The target was a PadR N-terminal domain-containing transcription regulator from a Planctomycetota bacterium. The sequence used may represent a single domain of that protein.

Target sequence: MNLQPLVLALLEGGPLYGYLIAQRARKKAGLKWEEGTLYPLLHKMERGGLVRSEWREAPGERRRKYYALTRSGHAALAGARTDWREQVKAVSRILLGGRHADAR

The starting binder was a 120-residue nanobody (VHH), numbered here sequentially along its chain rather than by an antibody scheme.

Starting sequence: QVQLQESGGGSVQAGGSLRLSCVASGSISRIQATDWYRQAPGKQRELVAGIDSDGRIMYGDFVKGRFTISRDNAKNTVYLQMDSLKPEDTAVYYCAAIVLGRFYLLNDYWGHGTQVTVSS

Backbone model:
Amino acid sequence: MNLQPLVLALLEGGPLYGYLIAQRARKKAGLKWEEGTLYPLLHKMERGGLVRSEWREAPGERRRKYYALTRSGHAALAGARTDWREQVKAVSRILLGGRHADAR
Amino acid sequence: QVQLQESGGGSVQAGGSLRLSCVASGSISRIQATDWYRQAPGKQRELVAGIDSDGRIMYGDFVKGRFTISRDNAKNTVYLQMDSLKPEDTAVYYCAAIVLGRFYLLNDYWGHGTQVTVSS
């Protein structure tokens, strides 16, 4: 499964560091993302211009690498949502026999 | 819809030099980064060097100034100049691209690889 759209969605509300991204995926959808999967993906997304990272440190706190969406990242999220809505509609026509899908 | 073709591999004596080329074709305007990786028999694939669309460059730790990545946009080619070659540099070298696809989703494309052999 392509995890890029999910990471984009989790970052929509503002910058997060990797642990918080994984924690929110688990809390919101029960998804367990391992560090060996998530951090290479974040690196790839930054090299692809969808996110940008910055080291941040508050007094008395551990230095952490925060990721935020770029303009391209926001555009990618919008496109991913459109694609998902189209896919759900198409699949539902076959799987559900033309009955409504529970997607809004 | 990106094809990558490596060339420039071969055999060389220790201390020698080689220049690898990676020519890209297809949807090349969507390439966000181009990298060189290598893989020796029985070892994991490792990053050698990378260059992104903004011209930012990175190198694997083992390179230590011996290799130089560069790009010629007119030829859609990324080069890896390898100097001061050592027998431990013997590996298959792969060109890889991170490409922005439909709806801005990133895809990876890989070349077939080119063999570099360094004799002691």

The site on the target comprised the helical residues Q4, P5, L8, H43, K44, M45, R47, G48, A76 and D83, together with the loop residues N2 and L50. All structures and binding effects described here are computational estimates that only experiments could confirm. The starting design could not be placed reliably on the target and served as the first running best. Each trial made one mutation in the running best and was compared with it.

## Trial 1: G50L

G50L, in CDR2 of the binder, was predicted to be harmful. The mutation put a branched hydrophobic side chain where there had been none, which demands space and restricts the backbone. Neither version had a reliable binding mode, so the loss could not be traced to a contact. G50 was retained.

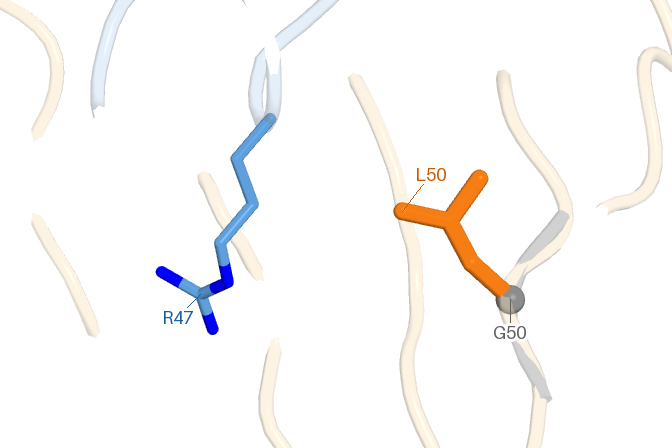
G50L near target R47, with the old binder laid onto the new pose; in the close-ups, the old side chain is gray, the new one orange and target residues blue. Only one of the repeated predictions is pictured each time, with dashes for its possible hydrogen bonds; the text goes by what most predictions agree on, which may be fewer bonds.

## Trial 2: M58Y

The CDR2 mutation M58Y was predicted to be neutral. Exchanging flexible methionine for a rigid aromatic ring left the placement of the nanobody as uncertain as before, and the starting design remained the running best.

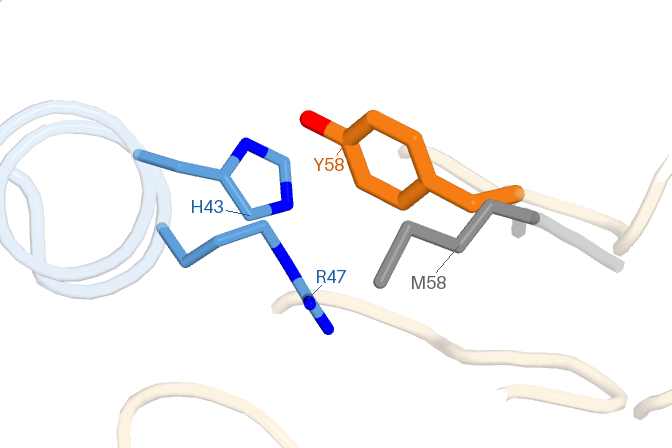
M58Y with target residues H43 and R47.

## Trial 3: L106N

L106N, in CDR3, was disfavored by the calculation. Asparagine is close to leucine in size but carries a polar amide. A loss of hydrophobic surface was a possible cause, although no dependable contacts were available for either residue. The mutation was discarded.

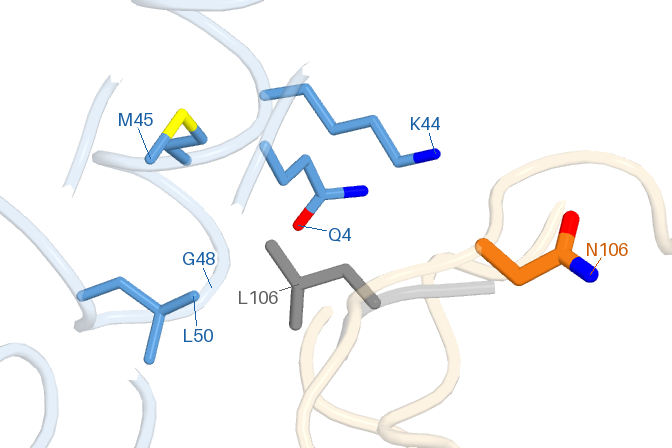
L106N with target residues Q4, K44, M45, G48 and L50.

## Trial 4: L106Y

L106Y, at the same CDR3 position, also gave a predicted loss and was dropped. Tyrosine offers ample nonpolar surface, but as a flat, hydroxyl-tipped ring. The complex remained unresolved, so the result only hinted that the shape of this side chain mattered as well as its polarity.

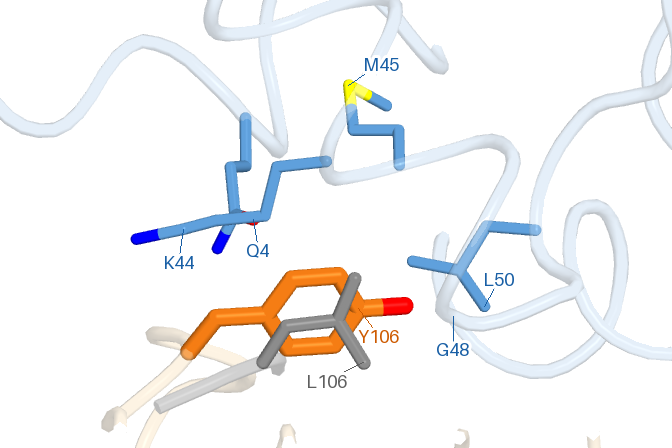
L106Y with target residues Q4, K44, M45, G48 and L50.

## Trial 5: L106K

L106K was predicted to be deleterious. It placed a long, positively charged side chain in CDR3, and again no trustworthy binding mode emerged to explain the effect. Leucine, having outperformed polar, aromatic and charged replacements, was kept.

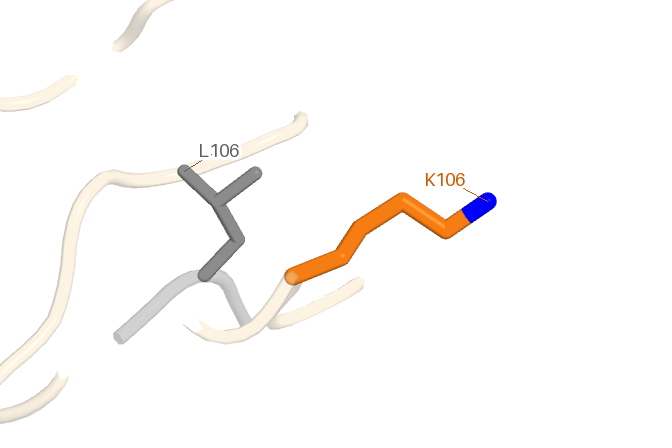
L106K, with the old binder laid onto the new pose and no target residue close enough to be drawn.

## Trial 6: R56T

The calculation disfavored R56T, in CDR2. The mutation replaced a long cationic side chain with a short, uncharged one. With the position of the binder uncertain before and after, contacts offered no explanation, and R56 stayed.

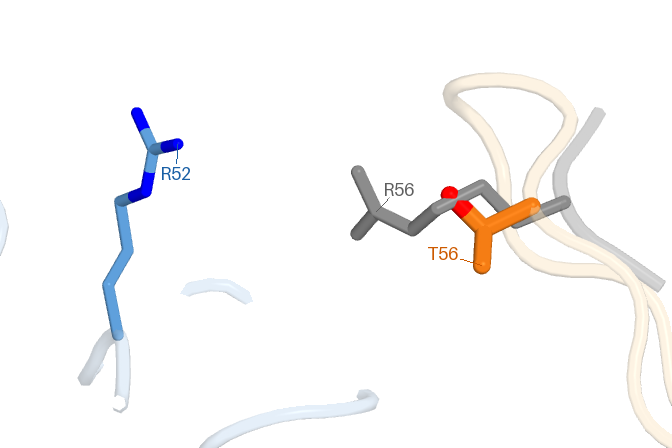
R56T with target residue R52.

## Trial 7: A33E

A33E, in CDR1, was predicted to be harmful. Glutamate added length and a negative charge in place of a methyl group. Although the site contained basic residues, this added acid did not produce a well-defined complex. The starting design was still the running best.

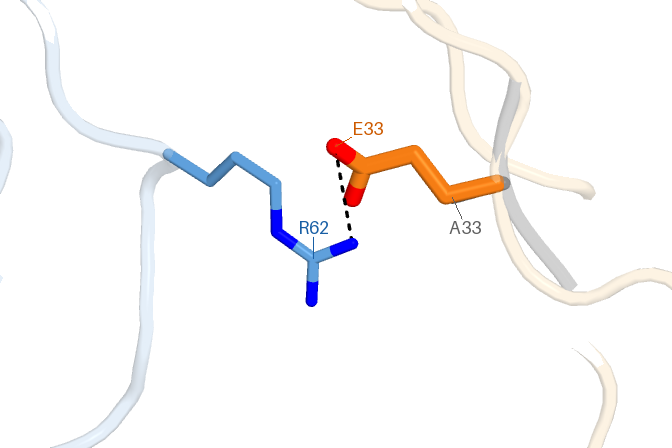
A33E near target R62, with the old binder laid onto the new pose.

## Trial 8: Y104G

Y104G, in CDR3, gave a large predicted gain and became the running best. The tyrosine version had no reliable placement, whereas the glycine version settled on the site, with G104 only grazing target L50 and A76.

So little contact suggested that the benefit was indirect. Removing the ring may have relieved crowding, or glycine may have allowed a backbone conformation that brought neighboring CDR3 residues onto the target. In the resulting model, binder L106 lay against target K44, M45, G48 and L50, and its backbone formed a hydrogen bond with target Q4.

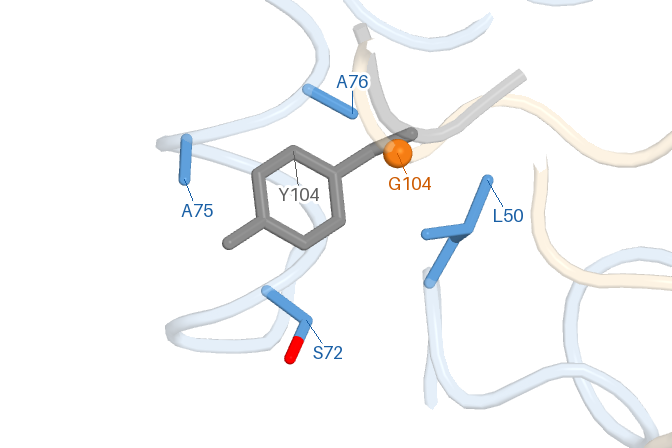
Y104G with target residues L50, S72, A75 and A76.

## Trial 9: L106M

L106M was predicted to be strongly deleterious. Leucine had occupied the surface formed by target K44, M45, G48 and L50 while the backbone bonded to Q4. With methionine, the binder could no longer be positioned with any certainty.

Methionine is hydrophobic and similar in volume, but it is unbranched and more flexible. The result therefore suggested that this patch selected for the shape of leucine, and that hydrophobicity alone was insufficient. L106 was retained.

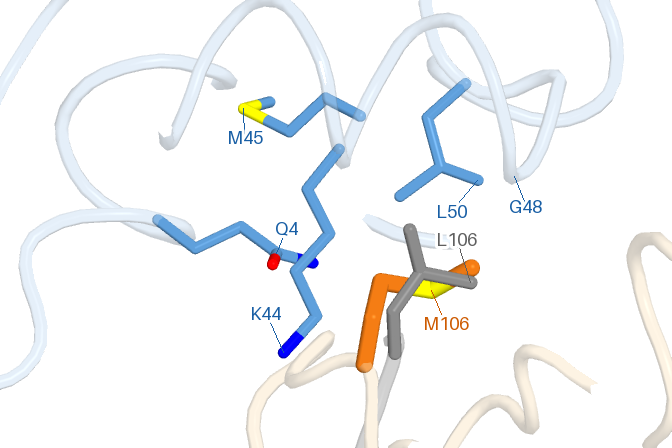
L106M with target residues Q4, K44, M45, G48 and L50.

## Trial 10: G104E

G104E resulted in a predicted loss. Where glycine had just brushed target L50 and A76, glutamate rested against A76, and elsewhere binder M58 lost its packing against target H43.

Closer contact at position 104 was thus no advantage. Alanine offers no partner for a carboxylate, and the added side chain may have nudged the binder enough to disturb CDR2. Both tyrosine and glutamate fared worse than glycine, consistent with a need for little bulk or a flexible backbone here. G104 was carried forward.

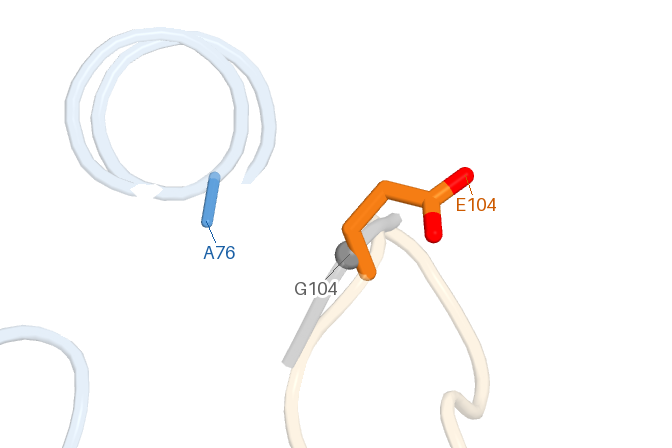
G104E with target residue A76.

## Trial 11: I51Y

I51Y, in CDR2, was predicted to be harmless but brought no gain. Isoleucine and tyrosine each made only marginal contact with target R47. The larger ring found no additional interaction, which suggested that this side chain contributed little to the interface. The running best kept I51.

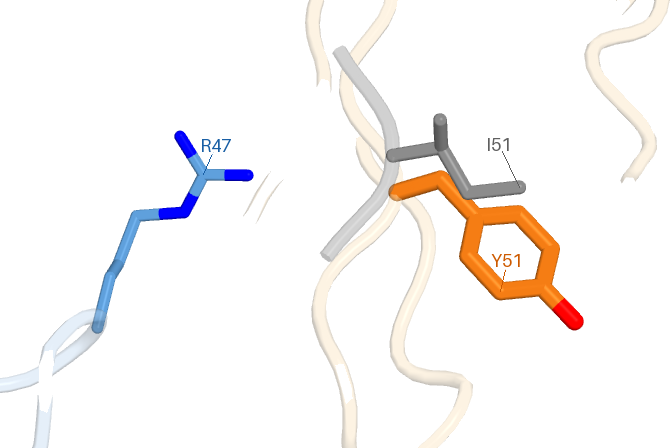
I51Y with target residue R47.

## Trial 12: L106W

The calculation strongly disfavored L106W. The packing of leucine against target K44, M45, G48 and L50 and the backbone hydrogen bond to Q4 gave way to an unresolved complex. The indole ring was probably too large for a place that leucine already fitted, and a displaced side chain could pull the backbone away from Q4. The mutation was rejected.

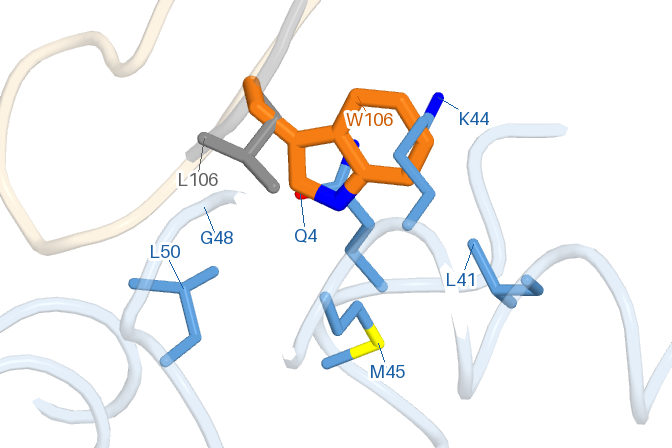
L106W, with the variant laid onto the earlier design's pose, among target residues Q4, L41, K44, M45, G48 and L50.

## Trial 13: F103L

F103L, in CDR3, was predicted to be beneficial and joined Y104G in the running best. Both phenylalanine and leucine lay against target D83, so a change of partner did not account for the gain. A smaller aliphatic side chain may have been easier to accommodate beside the aspartate, whose negative charge is a poor match for the electron-rich face of an aromatic ring.

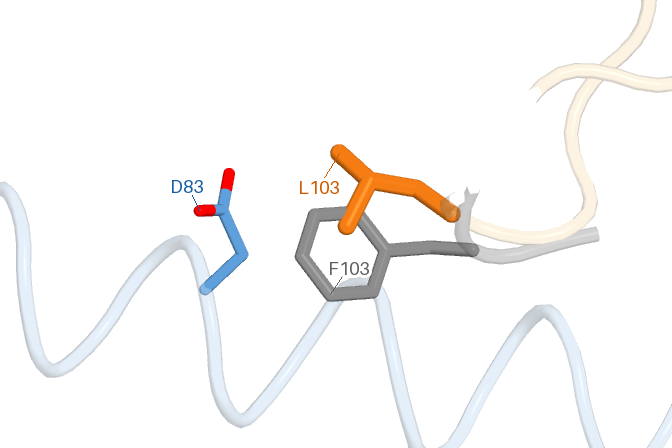
F103L with target residue D83.

## Trial 14: L105Q

L105Q, in CDR3, produced a large predicted loss. Leucine had packed against target Q4 and P5, whereas glutamine kept only a glancing contact with Q4. The binder also shifted, bringing its R56 close to the like-charged R52 of the target.

The proline ring presents a nonpolar surface that suits leucine better than an amide. Losing this support plausibly let the binder slip, with charge repulsion as a possible further cost. L105 was kept.

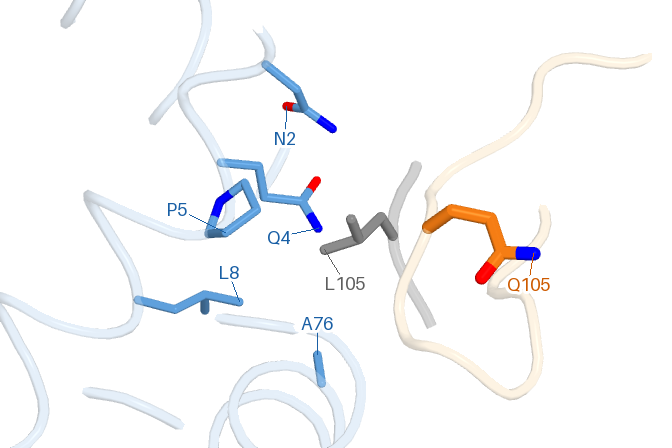
L105Q with target residues N2, Q4, P5, L8 and A76.

## Trial 15: L106G

L106G was predicted to be very harmful and was not adopted. Glycine removed the side chain that had covered target K44, M45, G48 and L50, and no credible binding mode remained. Although glycine could in principle still make the backbone hydrogen bond to Q4, that bond probably relied on leucine to hold the loop in place. The same replacement that had been favored at position 104 was therefore costly two residues away.

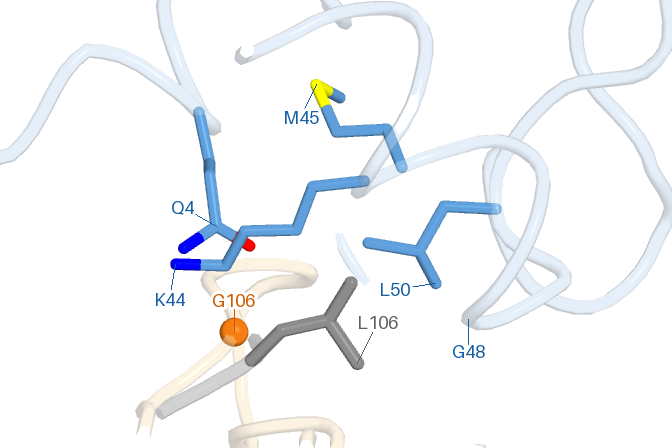
L106G, with the variant laid onto the earlier design's pose, among target residues Q4, K44, M45, G48 and L50.

## Trial 16: Q32R

Q32R, in CDR1, was predicted to be helpful and was added to the running best. Glutamine and arginine both rested on target G48, and arginine gained no salt bridge to the target, so the contacts left the improvement unexplained. Its longer aliphatic stem may have better covered the helix surface that glycine leaves exposed.

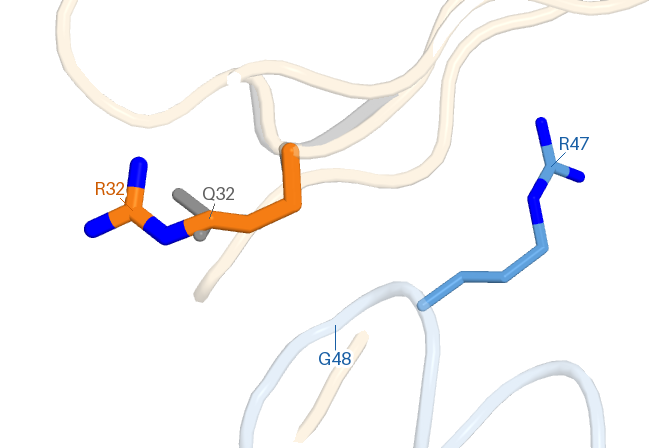
Q32R with target residues R47 and G48.

## Trial 17: I98R

I98R, in CDR3, was strongly disfavored by the calculation. Isoleucine had packed against target K44 and R47, presumably along their aliphatic stems, and with arginine the complex lost its defined arrangement. A positive charge beside these basic residues was probably repelled, and the compact hydrophobic contact was sacrificed as well. I98 was retained.

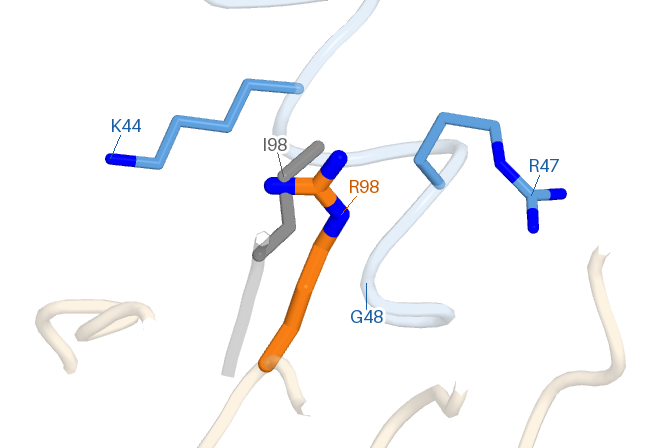
I98R with target residues K44, R47 and G48.

## Final design

The best design overall combined Q32R + F103L + Y104G. It represented a large predicted gain over the starting nanobody, and its interface was modelled with confidence.

Final sequence: QVQLQESGGGSVQAGGSLRLSCVASGSISRIRATDWYRQAPGKQRELVAGIDSDGRIMYGDFVKGRFTISRDNAKNTVYLQMDSLKPEDTAVYYCAAIVLGRLGLLNDYWGHGTQVTVSS

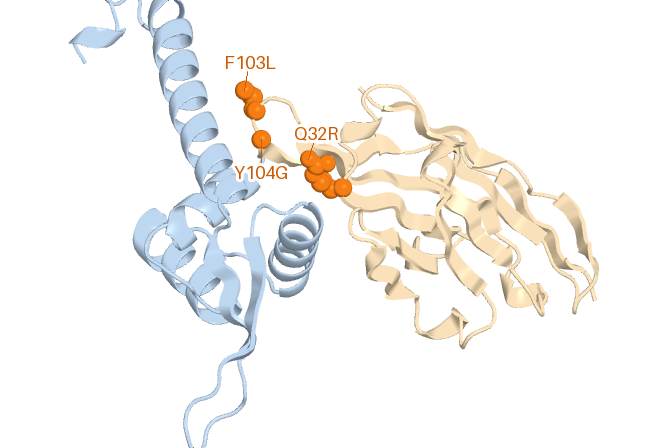
The final complex, with the target in pale blue, the binder in pale orange and the side chains that differ from the start as orange spheres.

## What the target wanted from a binder

The predictions favored an interface built on hydrophobic CDR3 side chains. Binder L106 covered target K44, M45, G48 and L50 and formed a backbone hydrogen bond to Q4, and every replacement tried there was disfavored. Binder L105 supplied nonpolar packing against target Q4 and P5, while I98 did the same against K44 and R47.

The basic residues of the site were met by acids. Binder D35 and D52 formed salt bridges with target R47, and binder D108 formed one with target K44, although none of these aspartates was tested by mutation. Binder M58 also lay against target R47. Among the residues compared, the calculation preferred glycine at binder position 104, leucine at 103 and arginine at 32, over target G48.

The predictions argued against tyrosine or glutamate at binder position 104, a polar amide at 105, any departure from leucine at 106, and a positive charge at 98 facing the target's lysine and arginine.